# A minibinder against an archaeal PadR-like regulator

The target is an archaeal transcriptional regulator of the PadR-like family: MSQLPRELKKGLIELSILGILSRGRKYGLEIIKELDSLSNGFLKIKEGTLYPALHRMEARGLIESEWEIVESGIPRKYYKLTDEGIKKYEEGKKIWKVMVESMNNILGENDE

The starting design is a 94-residue minibinder: GDESYVERIAAAAKNPKQRAEFLRLYNLQKQNEPDLTPEQREALALVIEKALRRIAADPGSGLSEDEVDAAIQFVYDGNLAKAEEFIRRRRAAQ

The two are predicted to dock like this:
């Protein structure tokens, strides 16, 4: 089974992270688990892929993070969308809709 | 920080090549942090993350999934000393 090309996977991962965070703040392990679950394994990634992506998104002002001490003293770093992140997510959803419709037309996968 | 911590990470490396690369990058970051490129910082963090997961896979480590994740997040923040201190304190508290 061929793997999704890396450049396409990177773009899907960023929009996917925005989508997960649009539903509330999450910590890293939560994001990994939700990516895997919601994609039925298609977007199963590890911390080595996730955390560099989160760092780049935070540097671009799309997300922000906060440390929180949870029960039993374990620190967790939670991420949430900034206002710019919300705008980027909404834009990304619109573009995704156009892409899906366009590709369905090209590939002959229309509902008729 | 602690040479025991660095030796544990190095010993958990998958092979001698990964061990050597970890030690090289770790020493560069320790001595010349402003000189590391973003790519080198990510490579160092990745090696440490994988080593921490191998250490935690040993049931005798006494580290939970959440504790390992917290330490890995400190590593990706570039705070190796905080990751080491956190692991040390959690093990002492068990």
């Amino acid at each position: 089974m061929s793997q999704l090309p890396r450049e396409l996977k990177k773009g899907l991962i960023e929009l996917s992270i925005l989508g997960i965070l649009s539903r509330g703040r999450k910590y890293g392990l939560e994001i990994i688990k939700e990516l895997d679950s919601l994609s039925n394994g298609f977007l199963k990634i590890k911390e080595g892929t996730l955390y560099p992506a989160l760092h780049r998104m935070e540097a671009r002002g799309l997300i922000e993070s906060e440390w929180e001490i949870v029960e039993s003293g374990i620190p967790r770093k939670y991420y949430k969308l900034t206002d710019e992140g919300i705008k980027k997510y909404e834009e990304g959803k619109k573009i995704w809709k156009v892409m899906v419709e366009s590709m369905n037309n090209i590939l002959g996968e229309n509902d008729e | 920080g602690d040479e025991s911590y660095v030796e544990r990470i190095a010993a958990a490396a998958k092979n001698p090549k990964q061990r050597a690369e970890f030690l090289r990058l770790y020493n560069l970051q320790k001595q010349n942090e402003p000189d590391l490129t973003p790519e080198q910082r990510e490579a160092l963090a990745l090696v440490i993350e994988k080593a921490l997961r191998r250490i935690a896979a040993d049931p005798g480590s006494g580290l939970s999934e959440d504790e390992v994740d917290a330490a890995i997040q400190f590593v990706y923040d570039g705070n190796l000393a905080k990751a080491e201190e956190f692991i040390r304190r959690r093990r002492a508290a068990q």

The site on the target has a helical side, carrying L29, E47, Y51 and P52, and a strand side, carrying W67, I74, P75, R76, K77 and Y79. Binder helix 4 lies across both, with helices 3 and 5 contributing at the edges. Every structure and outcome here is computed, so better and worse describe predictions rather than measured affinities. Mutations are always in the binder, and each step is made on, and compared with, the best design so far.

## Helix 4 and the surface around target Y51

The first step, D69T/D77N, leaves predicted affinity about the same. Binder position 69 trades its hydrogen bond to target Y51 for packing against target Y27 and L29, while at 77 a hydrogen bond replaces the salt bridge to target K77. The binder also shifts, and its E42 loses a salt bridge to target R56. Gains and losses may cancel, and neither mutation is kept.

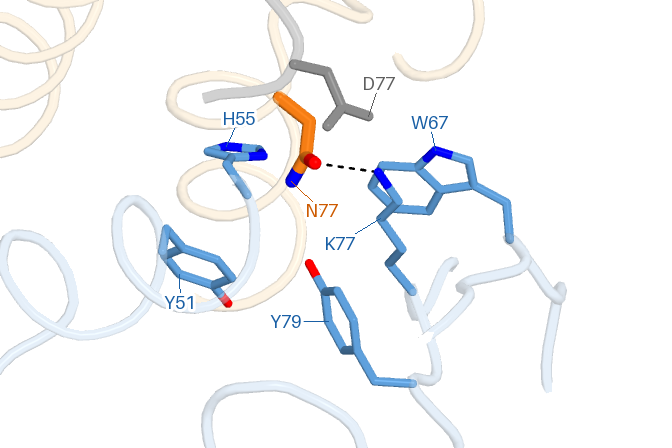
D77N near target Y51, W67 and K77, with the old side chain in gray, the new one in orange and target residues in blue. Here and below, any dashes link polar atoms that lie close in one sampled model; a bond that most other predictions lack is treated as absent in the text.

With Y76V, computed binding goes down. The tyrosine rests against target Y51 and P52 and makes a backbone hydrogen bond with target H55, whereas the valine variant cannot be placed reliably. A short, branched side chain probably cannot cover the same surface, so the tyrosine stays.

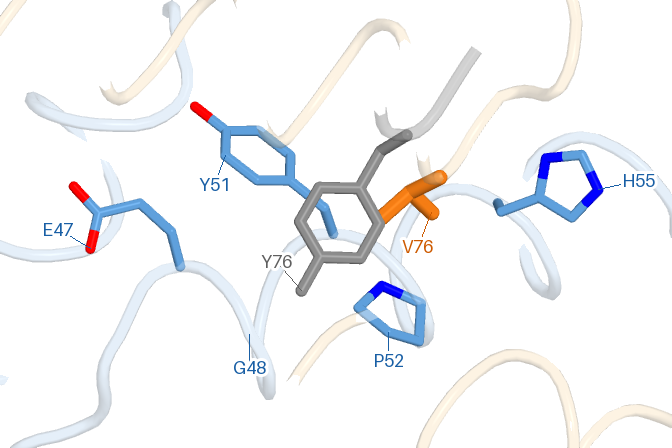
Y76V beside target Y51, P52 and H55.

D69S is expected to enhance affinity. Serine gives up the hydrogen bond to target Y51 and sits against target L29. Along the helix, binder Q73 gains a hydrogen bond to target Y79, and binder Y76 reaches target E47 and G48. A small, neutral residue may let the helix settle better near the acidic target E47. Threonine is neutral too, but it is branched and was only tried alongside D77N. D69S is carried forward.

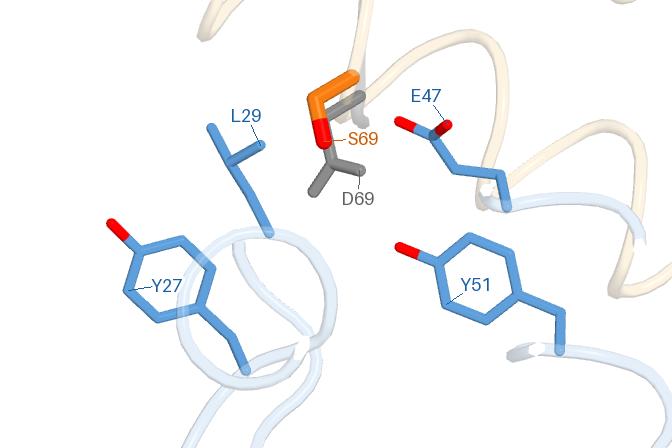
D69S among target Y27, L29, E47 and Y51.

The E49D/A70M variant is less likely to bind, by the model. Beforehand, binder E49 on helix 3 lies near the like charge of target E47, and binder A70 touches target P75. Afterwards there is no dependable arrangement to inspect. Methionine may crowd a space suited to alanine, but the two mutations cannot be separated, and both are dropped.

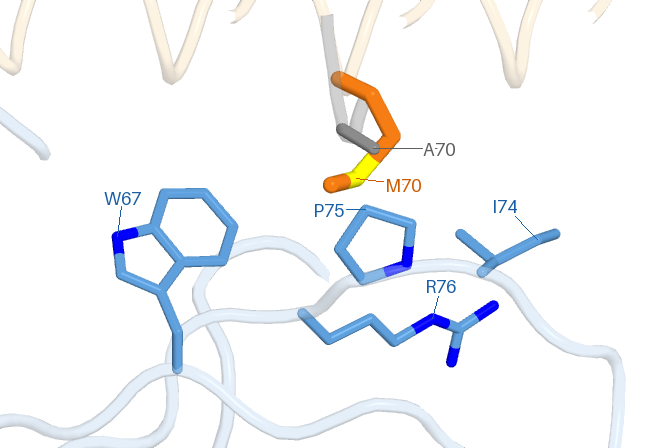
A70M with target W67, I74, P75 and R76.

Next comes Y76D/F86V, and predicted affinity decreases sharply. Binder Y76 covers target E47, G48, Y51 and P52, while F86 on helix 5 meets target P75. Without these rings, the model finds no convincing way to seat the binder. Lost packing and a new negative charge near target E47 are both plausible causes, and the pair is discarded.

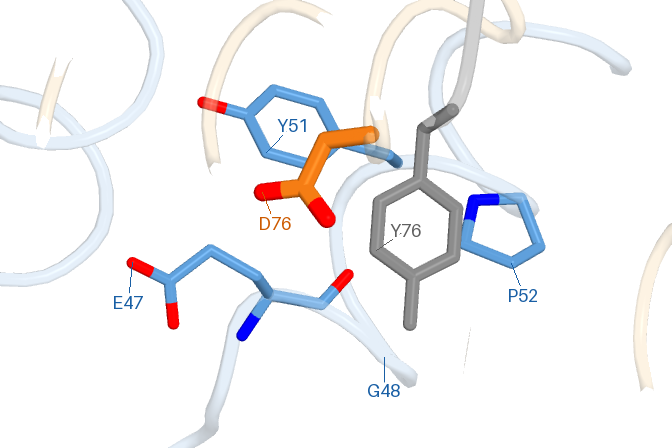
Y76D overlaid on the earlier design's pose, next to target E47, G48, Y51 and P52.

## The pocket between the target's helices and strands

With Q73W, predicted affinity increases. The glutamine, in the middle of helix 4, contacts target Y51, W67 and K77 and hydrogen-bonds to target Y79. Tryptophan preserves all of this and also packs against target G28, E47, L50, L54 and Y79. The indole appears to fill a largely hydrophobic pocket while still offering a hydrogen-bond donor. Binder S69 and D77 gain hydrogen bonds to target E47 and Y51, respectively, and Q73W joins the best design so far.

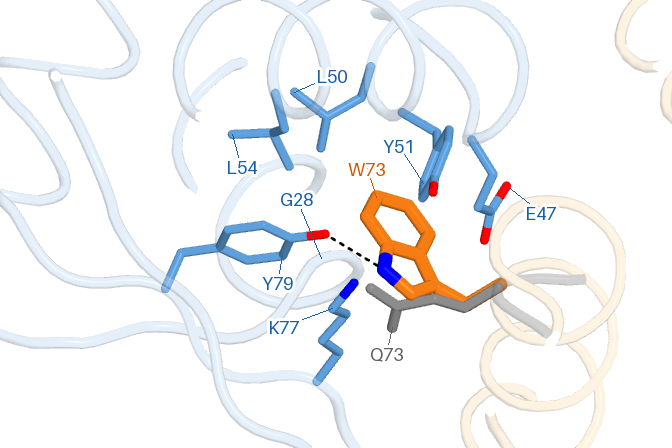
Q73W surrounded by target G28, E47, L50, Y51, L54, K77 and Y79.

W73K is expected to reduce affinity. The binder adopts a different pose, in which the lysine touches only target G48. A flexible, charged chain is presumably a poor substitute for a broad ring among leucines and aromatics, so tryptophan remains.

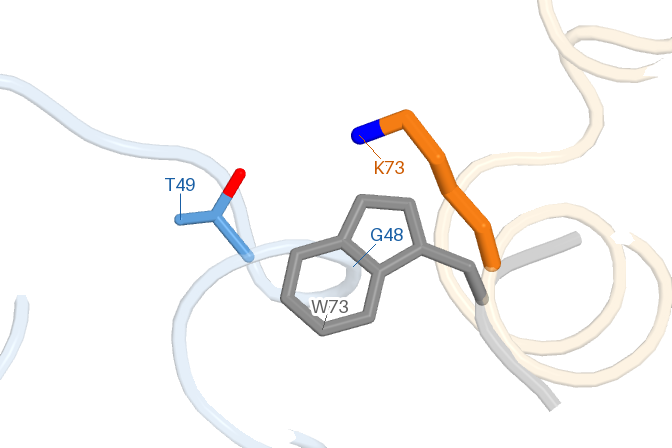
W73K near target G48 and T49, with the old binder overlaid on the new pose.

D77N, now on its own, sends computed binding down steeply. The aspartate lies against target Y51, W67 and K77, hydrogen-bonding to the first two and forming a salt bridge with the lysine. The asparagine variant has no reliable placement. Since the two side chains are close in size, the charge and acceptor oxygens probably matter. The milder result in the first step may reflect the accompanying D69T, or the fact that this network had not yet formed. D77 is retained.

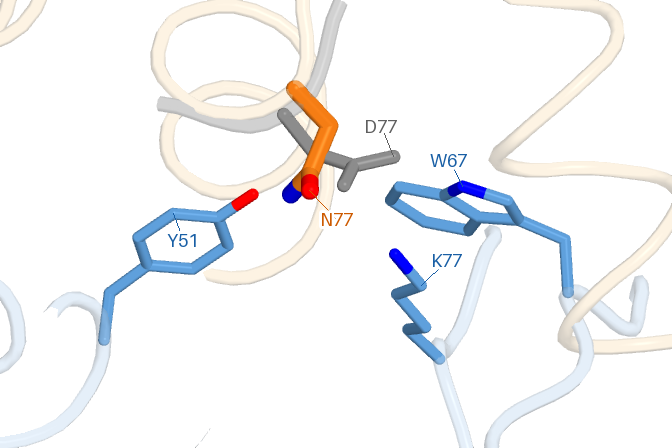
D77N superimposed on the earlier design's pose, with target Y51, W67 and K77.

## The start of helix 4 and the target's strands

After E65F/D66K, the design is far less likely to bind, by the model. Binder E65 lies against target L29 and pairs with target K33, and binder D66 pairs with target R76. The mutations remove both acids, and the predicted complex becomes uncertain. Lysine facing arginine could add repulsion, although this step does not isolate it. Neither mutation is kept.

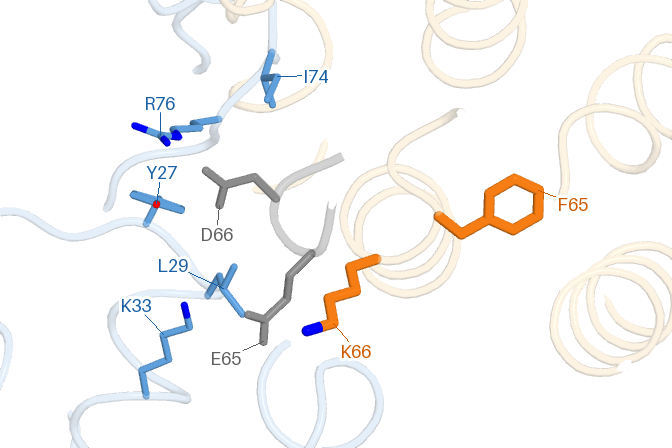
E65F/D66K laid onto the earlier design's pose, near target L29, K33, I74 and R76.

Predicted affinity decreases with E65R. Arginine still contacts target L29, but the salt bridge to target K33 is gone. That suggests the negative charge contributes something that packing alone cannot, and the glutamate stays.

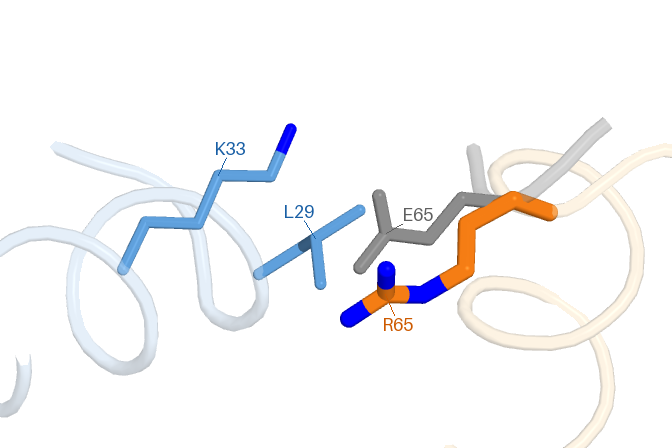
E65R beside target L29 and K33.

E67I is expected to reduce affinity greatly. The glutamate rests on target I74, and with isoleucine the model cannot settle on a complex. A hydrophobic residue might seem a natural partner for target I74, so that contact does not explain the size of the loss. The mutation is dropped.

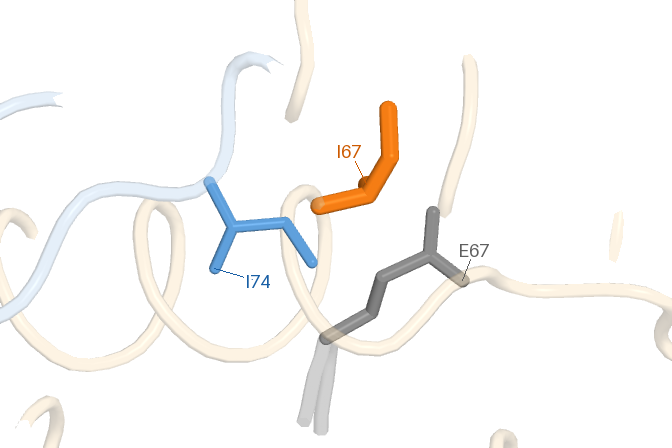
E67I overlaid on the earlier design's pose, next to target I74.

With E67D, computed binding goes down. Aspartate keeps the charge but only grazes target I74. Binder Y5 and D77 also lose packing against target P75 and Y51, respectively, though binder Y76 gains a backbone hydrogen bond with target Y51. Both substitutions at 67 would fit a need for glutamate's reach or its greater helix propensity, and E67 remains.

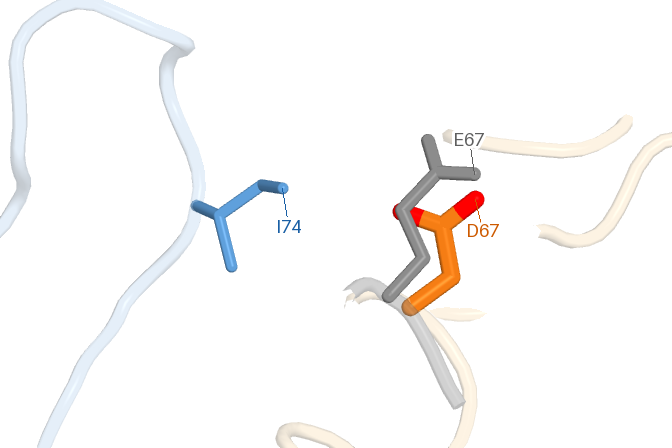
E67D beside target I74.

The D66E/M74-containing variant, made by the mutations D66E/F74M, is more likely to bind, by the model. The longer acid at 66 keeps the salt bridge to target R76 and adds packing against target L29 and I74. Further along the helix, phenylalanine touches only target W67, whereas methionine reaches target P75 too. Helix 5 gains contacts with target S72 and I74, while binder Y5 and A70 lose theirs with target P75. Either mutation could be improving the fit, and both are carried forward.

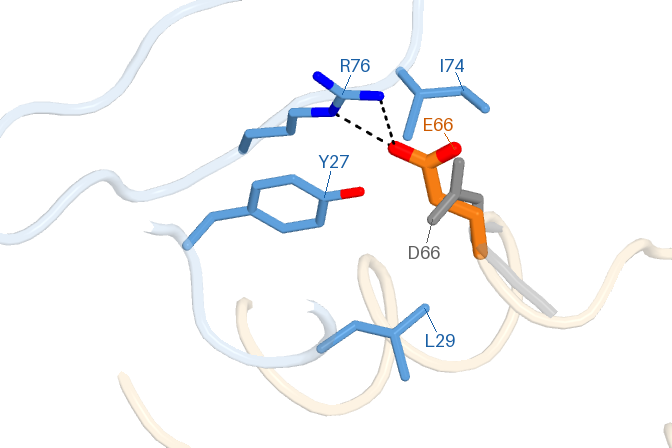
D66E among target Y27, L29, I74 and R76.

## Helices 2 and 3, behind the contact surface

V47P increases predicted affinity. Neither valine nor proline at this helix 3 position makes lasting contact with the target. Elsewhere, binder Y5, E42 and E66 gain packing against target P75, P52 and Y27, respectively, while the new helix 5 contacts disappear. Proline often bends or disrupts a helix and might adjust the bundle here, but the contacts give no clear explanation. V47P is kept.

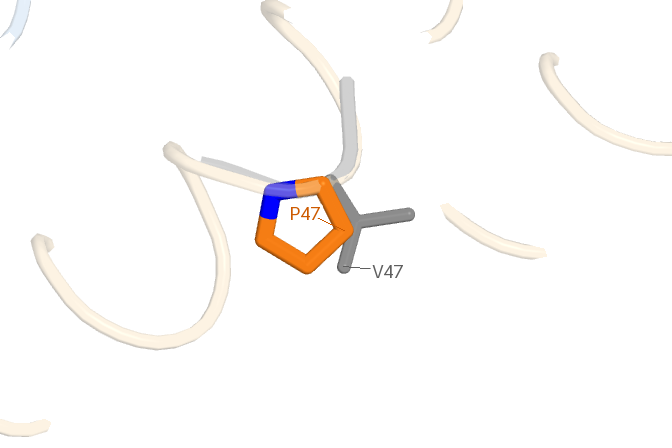
V47P, with no target residue near enough to be drawn.

Computed binding is essentially unchanged by L28I. This helix 2 position has no persistent target contact with either isomer, which may be why the swap matters little. Leucine stays.

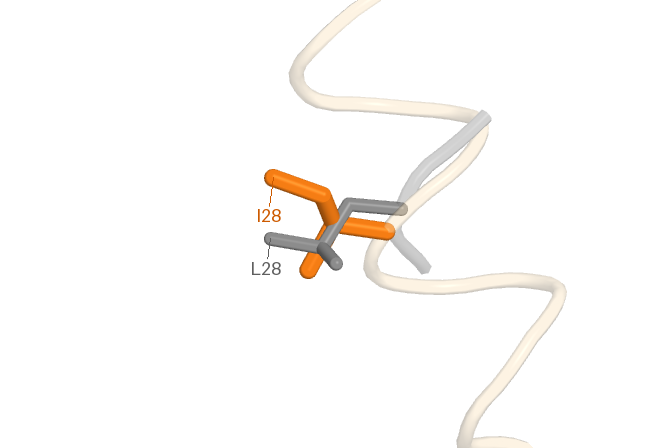
L28I, with no target residue within drawing range.

L46F leaves predicted affinity about where it was. Neither side chain engages the target consistently from this spot on helix 3, and the larger ring seems merely tolerated. It is not adopted.

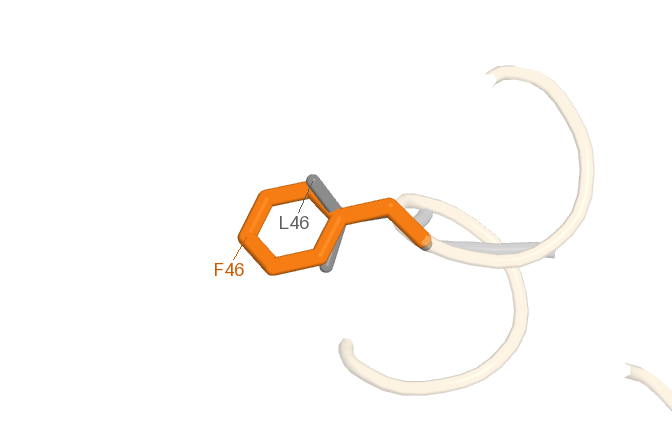
L46F, with no target residue close enough to show.

## What the site favors

The best design overall carries V47P/D66E/S69/W73/M74 as the result of V47P/D66E/D69S/Q73W/F74M.

The modelled interface is confident, and predicted affinity is far higher than at the start. Its sequence is: GDESYVERIAAAAKNPKQRAEFLRLYNLQKQNEPDLTPEQREALALPIEKALRRIAADPGSGLSEEEVSAAIWMVYDGNLAKAEEFIRRRRAAQ

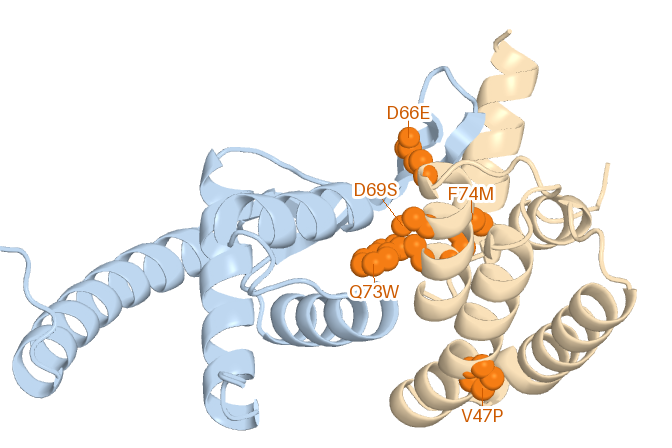
The final complex, with the target in pale blue, the binder in pale orange and the side chains that differ from the start as orange spheres.

The predictions favor an interface carried by binder helix 4. At its center, tryptophan at 73 fills the pocket lined by target L50, Y51, L54, W67 and Y79. Aspartate at 77 ties together target Y51, W67 and K77, and tyrosine at 76 covers target G48 and Y51. A small, neutral serine suits 69.

At the start of that helix, the predictions favor acids at 65 and 66, facing target K33 and R76, and glutamate at 67 against target I74. Methionine at 74, against target W67 and P75, is supported only together with glutamate at 66. Proline at 47 appears to help indirectly and may be peculiar to this scaffold.

The changes to avoid, by the model, are positive charge at 65 or 73, replacing the acid at 77 with its amide, trading the ring at 76 for a small side chain, and shortening or branching 67. Lysine at 66, extra bulk at 70 and loss of the ring at 86 are also suspect, though each was seen only alongside another mutation.